# Nanobody variants against an actinomycete acylphosphatase

## The starting interface

The starting design was a nanobody (VHH) modelled across a helix, a loop and a strand of an acylphosphatase from Actinomycetes. All structures were predicted, and every effect came from comparing computed interfaces, not from measurement.

Target: MTGEATSRAERLRAVVHGRVQGVGFRWSVGRELSRLGLRGSAENLADGTVVVTATGPRAGVDGLVAWLCGDATPGEVVRVDVDRGPEAGGPSSGGS

Starting design: EVQLVESGGGLVQAGGSLRLSCAASGFTFRIAVTGWYRQAPGKQRVVVASIGSDGTTYYPDSVKGRFTISRDNAKNTVYLQMNSLKPEDTAVYYCAKIGQGKPLYYPHWGQGTQVTVSS

Here is the predicted structure of the unmutated complex.
């Protein structure tokens, strides 16, 4: 029983620039996703960036963006390109 | 030019309260995500509160229930109310612009304000 309203799922795609590959960054993102109750992943890209995708409650997505912008990440984050918004159309289960 | 000016820090007894203010300029405040971070001696700077343009808030467990972030769009000001303060809350507190309605986020920091909680 909670007064906390269940919000619609938010989606996030964040491209993280800086010294972020080979420094444990993806592992740290995975841990933070779990802590925030988000589903998602982090992948290295060929240009040296890491793309982070996440889905879950808006408060969790807000927490992830704030974490990415702080100093708690390994390496050195210099810029985060964020694309986020509501998950469109509800569950995408038709192709399963 | 983004400017963030913190105020309200100081020395406070354990169990006490303190309210931090952050005056913001140089960006469209009402659509921005802003927040408060802290850095304790020898530790990394970590988020303690954030607030989105729609008022959605986030707090880590260490401060949840004790700290409250709020914003006043008319004054371009974000606040952090800190209650039930503990010596572990001693840190430099930074106001931050985390991002705004565009897909591009560049964190911008204030200079920080010292909060010292004595036992």

Numbering runs sequentially along each chain and follows no antibody scheme.

In the binder's framework, Tyr37 and Val47 rested on target Ala66, while Gln44 and Arg45 held target Asp71 through hydrogen bonds and an Arg45 salt bridge. CDR2 met the target's helix through binder Asp54, Thr56 and Tyr58. CDR3 ran alongside the strand, pairing the backbones of binder Pro103 and Tyr105 with those of target Val82 and Val80. Binder Ile98 and Pro107 covered target Cys69.

Each step was made on the current lead, the best design up to that point.

## CDR2 on the helix, CDR3 on the strand

The first step, T56W, replaced a CDR2 threonine that lay against target Arg58 and Ala59. The predicted binding verdict was unfavorable, and the starting design stayed. The variant could not be placed reliably on the target, so its contacts were unknown. The indole may have been too large for a site so near the helix.

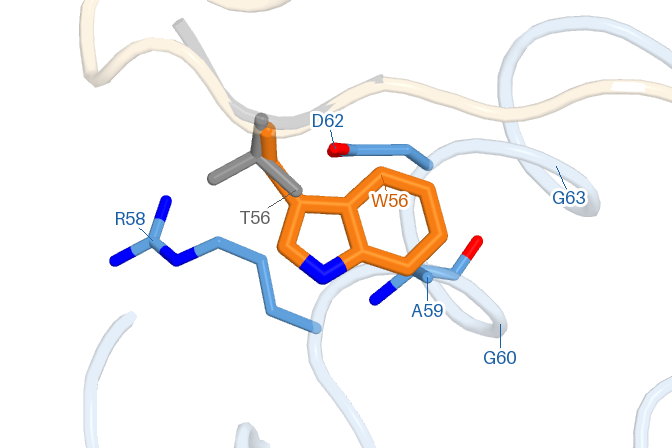
T56W laid onto the earlier pose near target Arg58, Ala59, Asp62 and Gly63, with the old side chain gray, the new one orange and target residues blue. Each close-up shows one of several predicted models, with close polar atoms joined by dashes; the text counts only contacts that most of the models share.

S50T in CDR2 came together with K102S in CDR3. Ser50 had only grazed target Asp62 and Ala66, as Lys102 had target Val82. Modelled in complex, the variant was seemingly a far stronger binder, and it became the current lead. The new residues made the same faint contacts, which left the gain unexplained, and neither mutation could be credited alone.

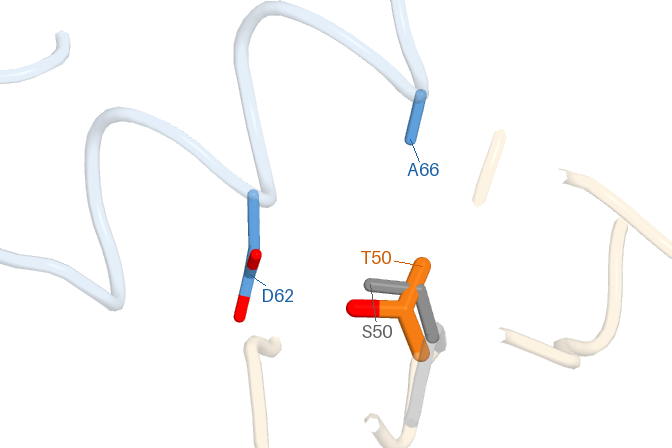
S50T beside target Asp62 and Ala66.

D54Y changed the CDR2 aspartate that formed a salt bridge with target Arg58. This variant was dropped, as it was predicted to bind far worse. No dependable pose emerged. Tyrosine is bulky and uncharged, so losing the charge pair was a likely cause.

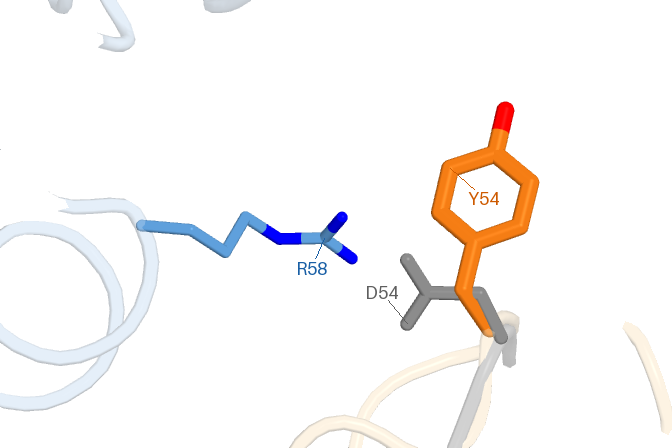
D54Y laid onto the earlier pose beside target Arg58.

P103N replaced the CDR3 proline whose backbone was hydrogen-bonded to that of target Val82. The computed verdict on binding was favorable, and Asn103 was carried forward. It kept the same bond and added no new contact. Proline restricts backbone angles, so asparagine may have let this stretch lie more comfortably along the target's strand.

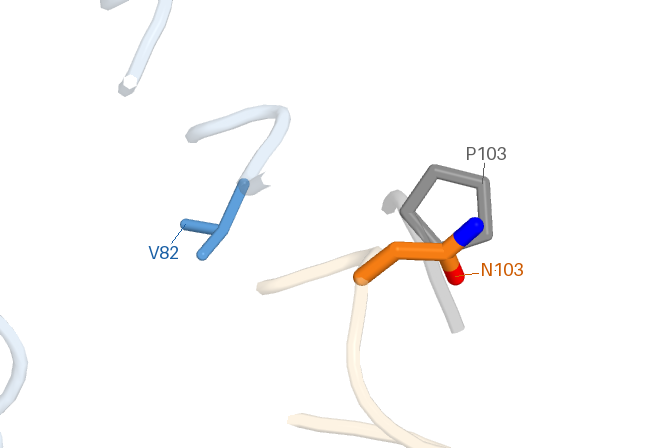
P103N next to target Val82.

D54Y was then tried on the lead containing Asn103, where binder Asp54 still paired with target Arg58. The modelled variant appeared to be a far weaker binder and was set aside. Its placement was again uncertain, suggesting that the change in CDR3 had not made the salt bridge dispensable.

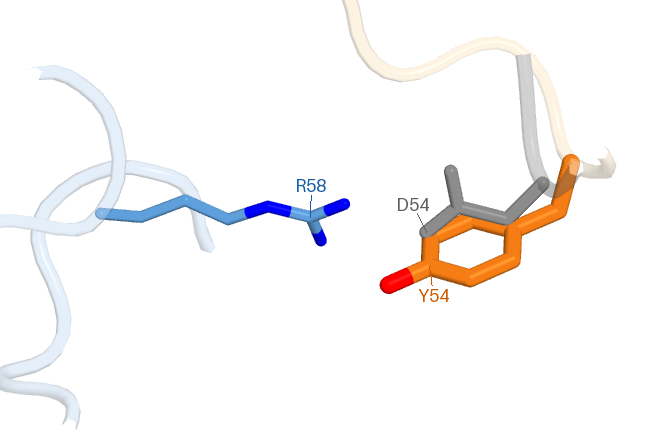
D54Y superimposed on the earlier pose, with target Arg58.

## The interface tyrosines and their neighbours

The next step combined N103K and Y105M. Asn103 had its backbone bond to target Val82, while Tyr105 sat against target Val65, Cys69 and Val82 and paired with the backbone of target Val80. The variant was discarded, with far worse binding expected. Met105 retained the backbone bond but none of the ring's packing, and Lys103 only brushed target Val82. Binder Tyr37 and Thr56 gained helix contacts, while Tyr58 lost touch with target Asp62. A looser hold on the strand probably mattered, though the two mutations could not be separated.

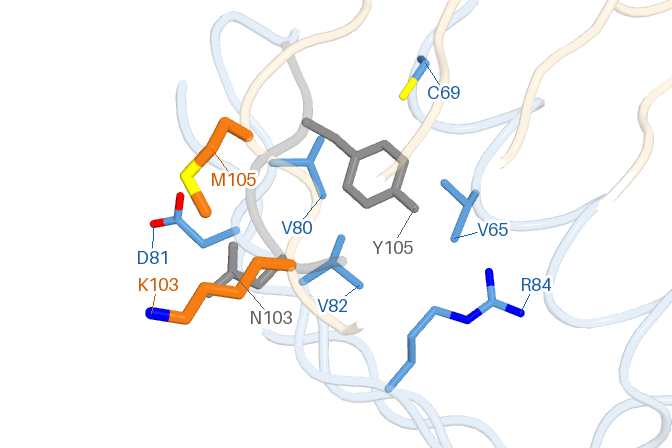
Y105M and N103K among target Val65, Cys69, Val80 and Val82.

Y58T was paired with S102Y. Tyr58 had lain over target Ala59, Asp62 and Gly63, and Ser102 had lightly touched target Val82 and Arg84. For this pair the predicted binding verdict was strongly unfavorable, leaving the lead unchanged. The complex had no reliable arrangement. Threonine probably could not cover the helix as the ring had, but Tyr102 may also have contributed.

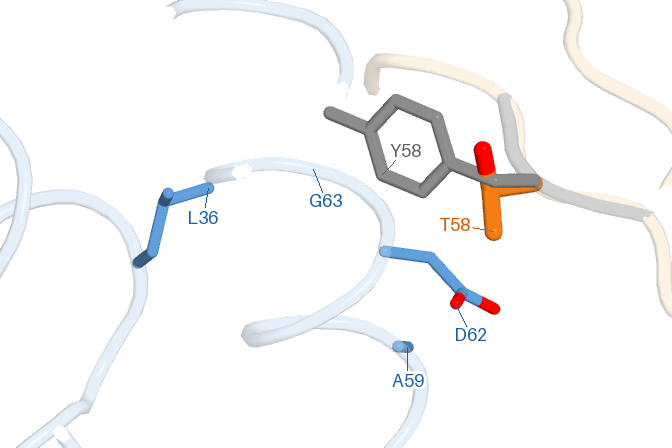
Y58T laid onto the earlier pose near target Leu36, Ala59, Asp62 and Gly63.

Y106L exchanged a CDR3 tyrosine that leaned on target Arg79. In the model it seemed about the same as a binder, so Tyr106 stayed. Leucine leaned on the same arginine, suggesting that this contact did not need an aromatic ring.

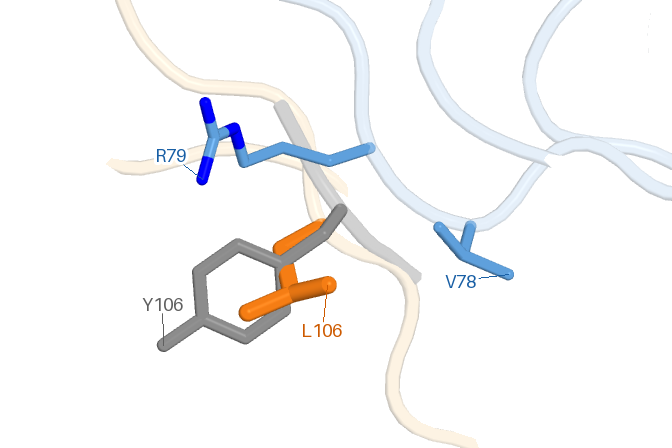
Y106L with target Val78 and Arg79.

T57I and I98V were made together. Thr57 in CDR2 had no consistent contact with the target, and Ile98 in CDR3 touched target Cys69. The variant was dropped for far worse predicted binding. Ile57 also found no regular partner and Val98 still reached target Cys69, so the contacts did not explain the loss. Either mutation could have been responsible.

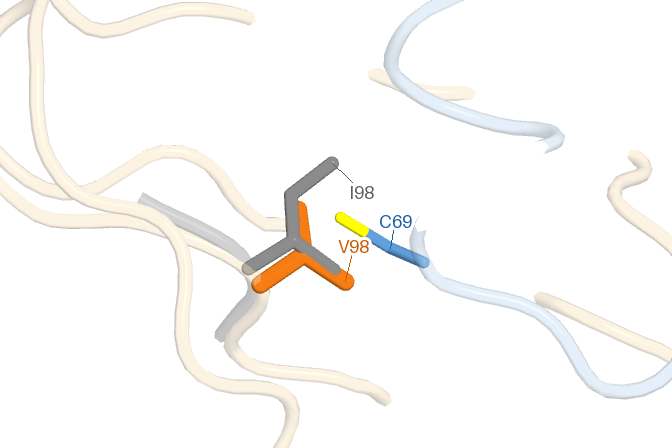
I98V beside target Cys69.

Y58Q altered only the CDR2 tyrosine covering target Ala59, Asp62 and Gly63. The computed binding verdict was heavily unfavorable, and Tyr58 was retained. As with the threonine variant, no trustworthy pose resulted. Alanine and glycine leave a shallow patch on a helix, which a broad, flat ring probably filled better than either smaller polar side chain.

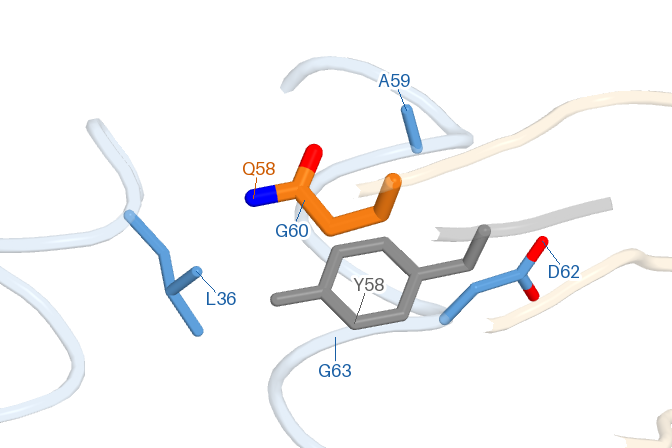
Y58Q laid onto the earlier pose by target Leu36, Ala59, Asp62 and Gly63.

## CDR3 along the target's strand

L104R replaced a leucine that rested against target Arg79. Modelled with the target, the variant looked like a stronger binder and became the current lead. Arg104 kept that contact despite bringing two positive charges close together, and binder Ser102 gained a hydrogen bond to the backbone of target Arg84. Binder Tyr37 shifted its packing from target Gly70 to Ala66, and binder Tyr58 lost contact with target Asp62. The benefit may have been indirect, arising from how the loop settled.

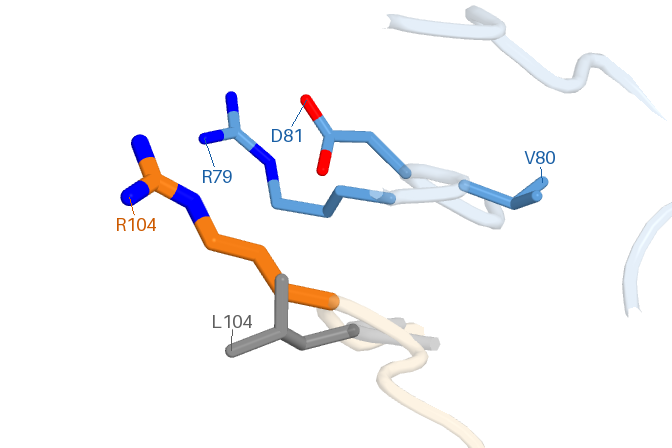
L104R alongside target Arg79, Val80 and Asp81.

S102Y, now on its own, changed the serine bonded to the backbone of target Arg84. It was rejected, being predicted to bind far worse. Tyr102 lost the bond and merely skimmed target Val82, although binder Arg104 gained a salt bridge to target Asp81 and binder Tyr37 regained target Gly70. The site seemed to suit a small residue with its hydroxyl close to the main chain.

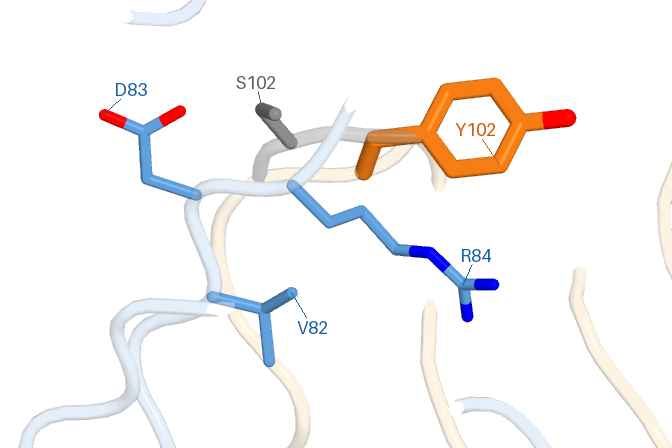
S102Y near target Val82, Asp83 and Arg84.

R104E reversed the charge of the binder residue lying against target Arg79. The predicted binding verdict was neutral, and Arg104 remained. Glu104 also rested on target Arg79, but sat near the like charge of target Asp81. With both signs present on the strand, either charge faced an opposing and a matching neighbour. A long polar side chain may therefore have mattered more than its sign.

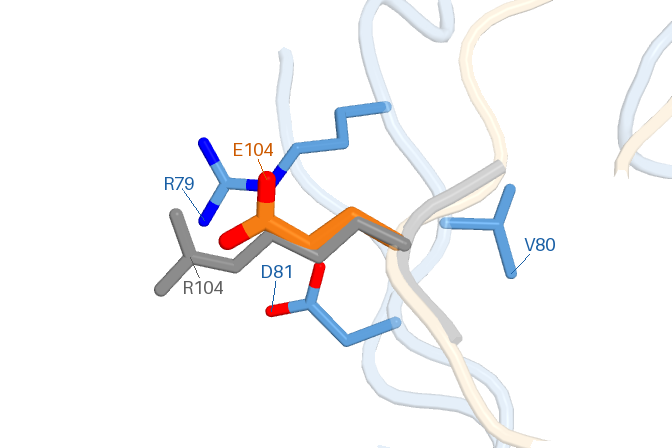
R104E alongside target Arg79, Val80 and Asp81.

S102R and Y106D together replaced the serine bonded to target Arg84 and the tyrosine on target Arg79. The modelled variant was seemingly a weaker binder and was not kept. Arg102 had no lasting contact, and Asp106 hardly reached target Val78. Binder Arg104 bridged to target Asp81 and binder Tyr37 met target Gly70, while binder Tyr58 left target Ala59. Each mutation removed an interaction, so either could have caused the decline.

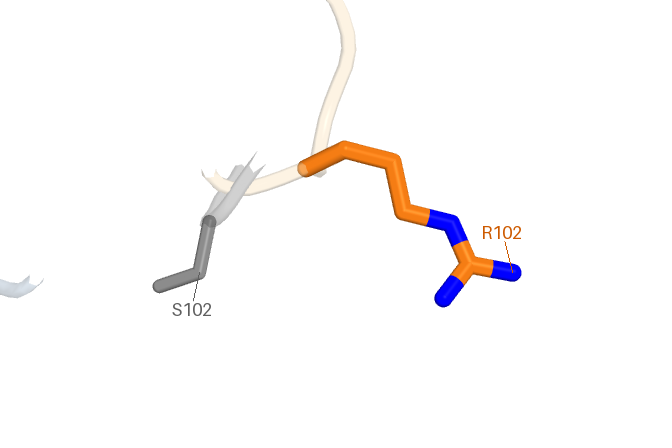
S102R with the old binder laid onto the new pose and no target residue close enough to draw.

G101E put a side chain on a glycine that just reached target Val82 and Arg84. This one was dropped, with weaker binding expected. Glu101 did not engage the target consistently, and neighbouring Ser102 lost its bond to target Arg84, though binder Tyr37 picked up target Gly70. Glycine's flexibility may have allowed the turn that positioned the serine.

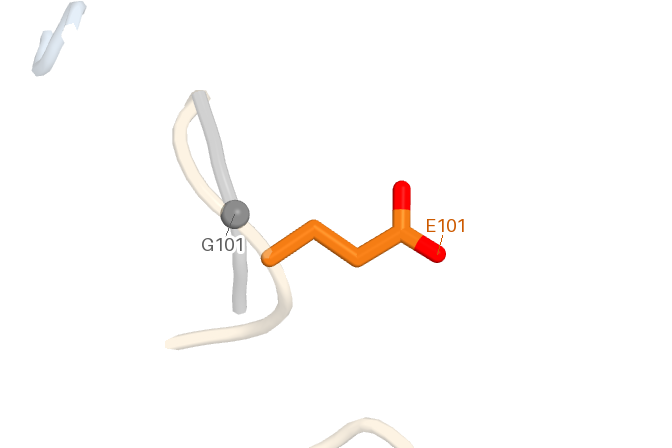
G101E, with no target residue near enough to be shown.

N103V changed the asparagine paired with the backbone of target Val82. The computed verdict on binding was unfavorable, so Asn103 stayed. Val103 preserved the pairing, but binder Tyr105 lost its packing against target Val65, Val80 and Val82. New contacts from binder Arg45 to target Asp71 and binder Ile98 to target Val65 apparently did not compensate. Like proline, branched valine may have constrained the loop in a way that asparagine did not.

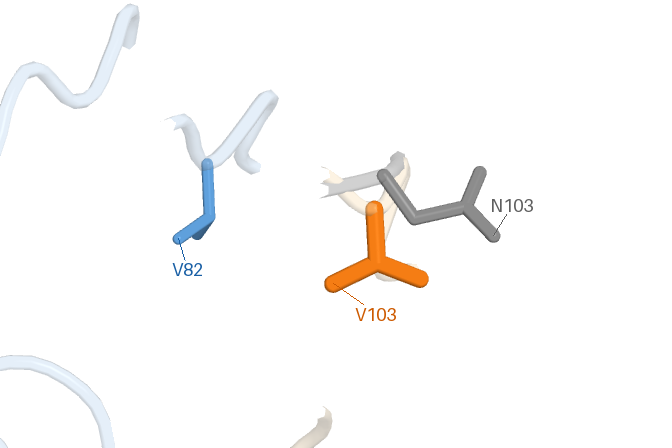
N103V next to target Val82.

Y106W enlarged the ring that lay on target Arg79. In the modelled complex it seemed no different as a binder, and the lead kept Tyr106. Trp106 held the arginine contact and added a hydrogen bond to the backbone of target Val78. Tyrosine, leucine and tryptophan fared alike, suggesting that covering the arginine was enough.

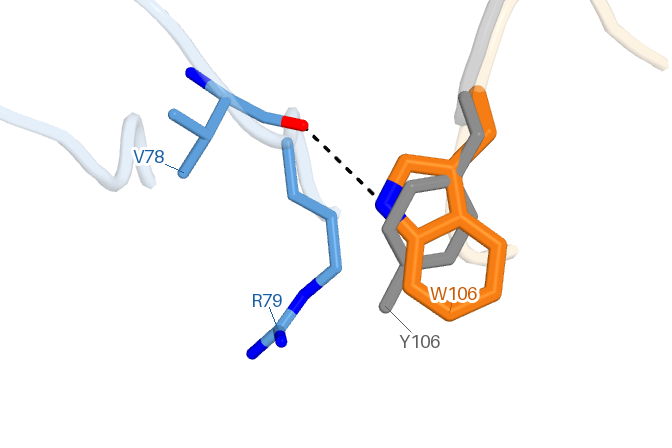
Y106W with target Val78 and Arg79.

## CDR1 and the helix

V33L lengthened a CDR1 valine that had no regular contact with the target. The variant was a keeper, predicted to bind better, and became the current lead. Leu33 rested against target Asp62, probably because its extra carbon let it span a gap that valine could not.

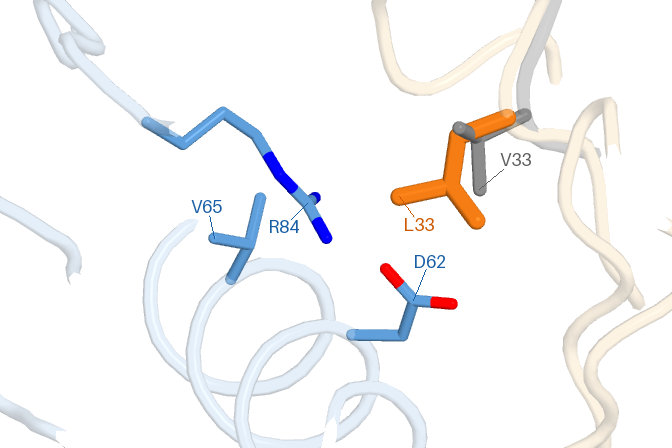
V33L near target Asp62, Val65 and Arg84.

## The whole interface

The best design of the series carried V33L, S50T, K102S, P103N and L104R. Its predicted binding was far better than that of the starting design, and its interface was modelled with confidence.

Final design: EVQLVESGGGLVQAGGSLRLSCAASGFTFRIALTGWYRQAPGKQRVVVATIGSDGTTYYPDSVKGRFTISRDNAKNTVYLQMNSLKPEDTAVYYCAKIGQGSNRYYPHWGQGTQVTVSS

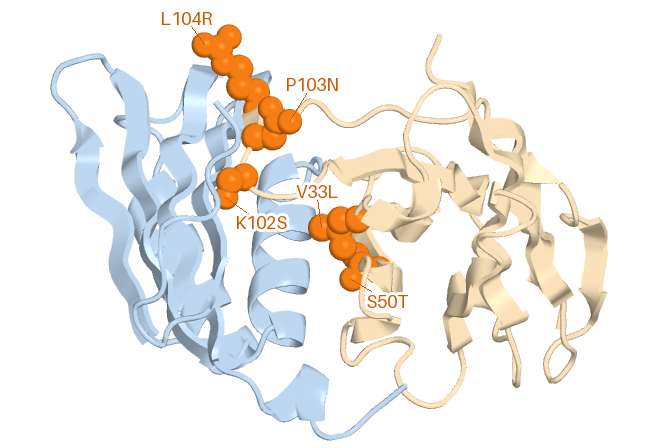
The final complex, with the target pale blue, the binder pale orange and the side chains that differ from the start as orange spheres.

On the helix, the predictions favored an acidic residue at binder position 54 to meet target Arg58, an aromatic ring at 58 over target Ala59 and Gly63, compact threonine at 56, and leucine at 33 to reach target Asp62. Binder Tyr37, Gln44, Arg45 and Val47 held the region around target Ala66 and Asp71, though they were never varied.

On the strand, they favored backbone pairing from binder positions 103 and 105, supported by flexible Gly101, Asn103 and a small hydrogen-bonding Ser102, which finally reached both target Asp83 and Arg84. Binder Tyr105 covered the hydrophobic patch of target Val65, Cys69, Val80 and Val82, with binder Ile98 and Pro107 also on the cysteine. Tyr105 and Ile98 looked worth preserving, although each was changed only in a double mutant. Binder position 104 did best with a long side chain of either charge, and 106 accepted several large hydrophobic residues.

The predictions argued against bulky rings at binder positions 54, 56 and 102, smaller polar residues at 58, glutamate at 101, and proline or valine at 103.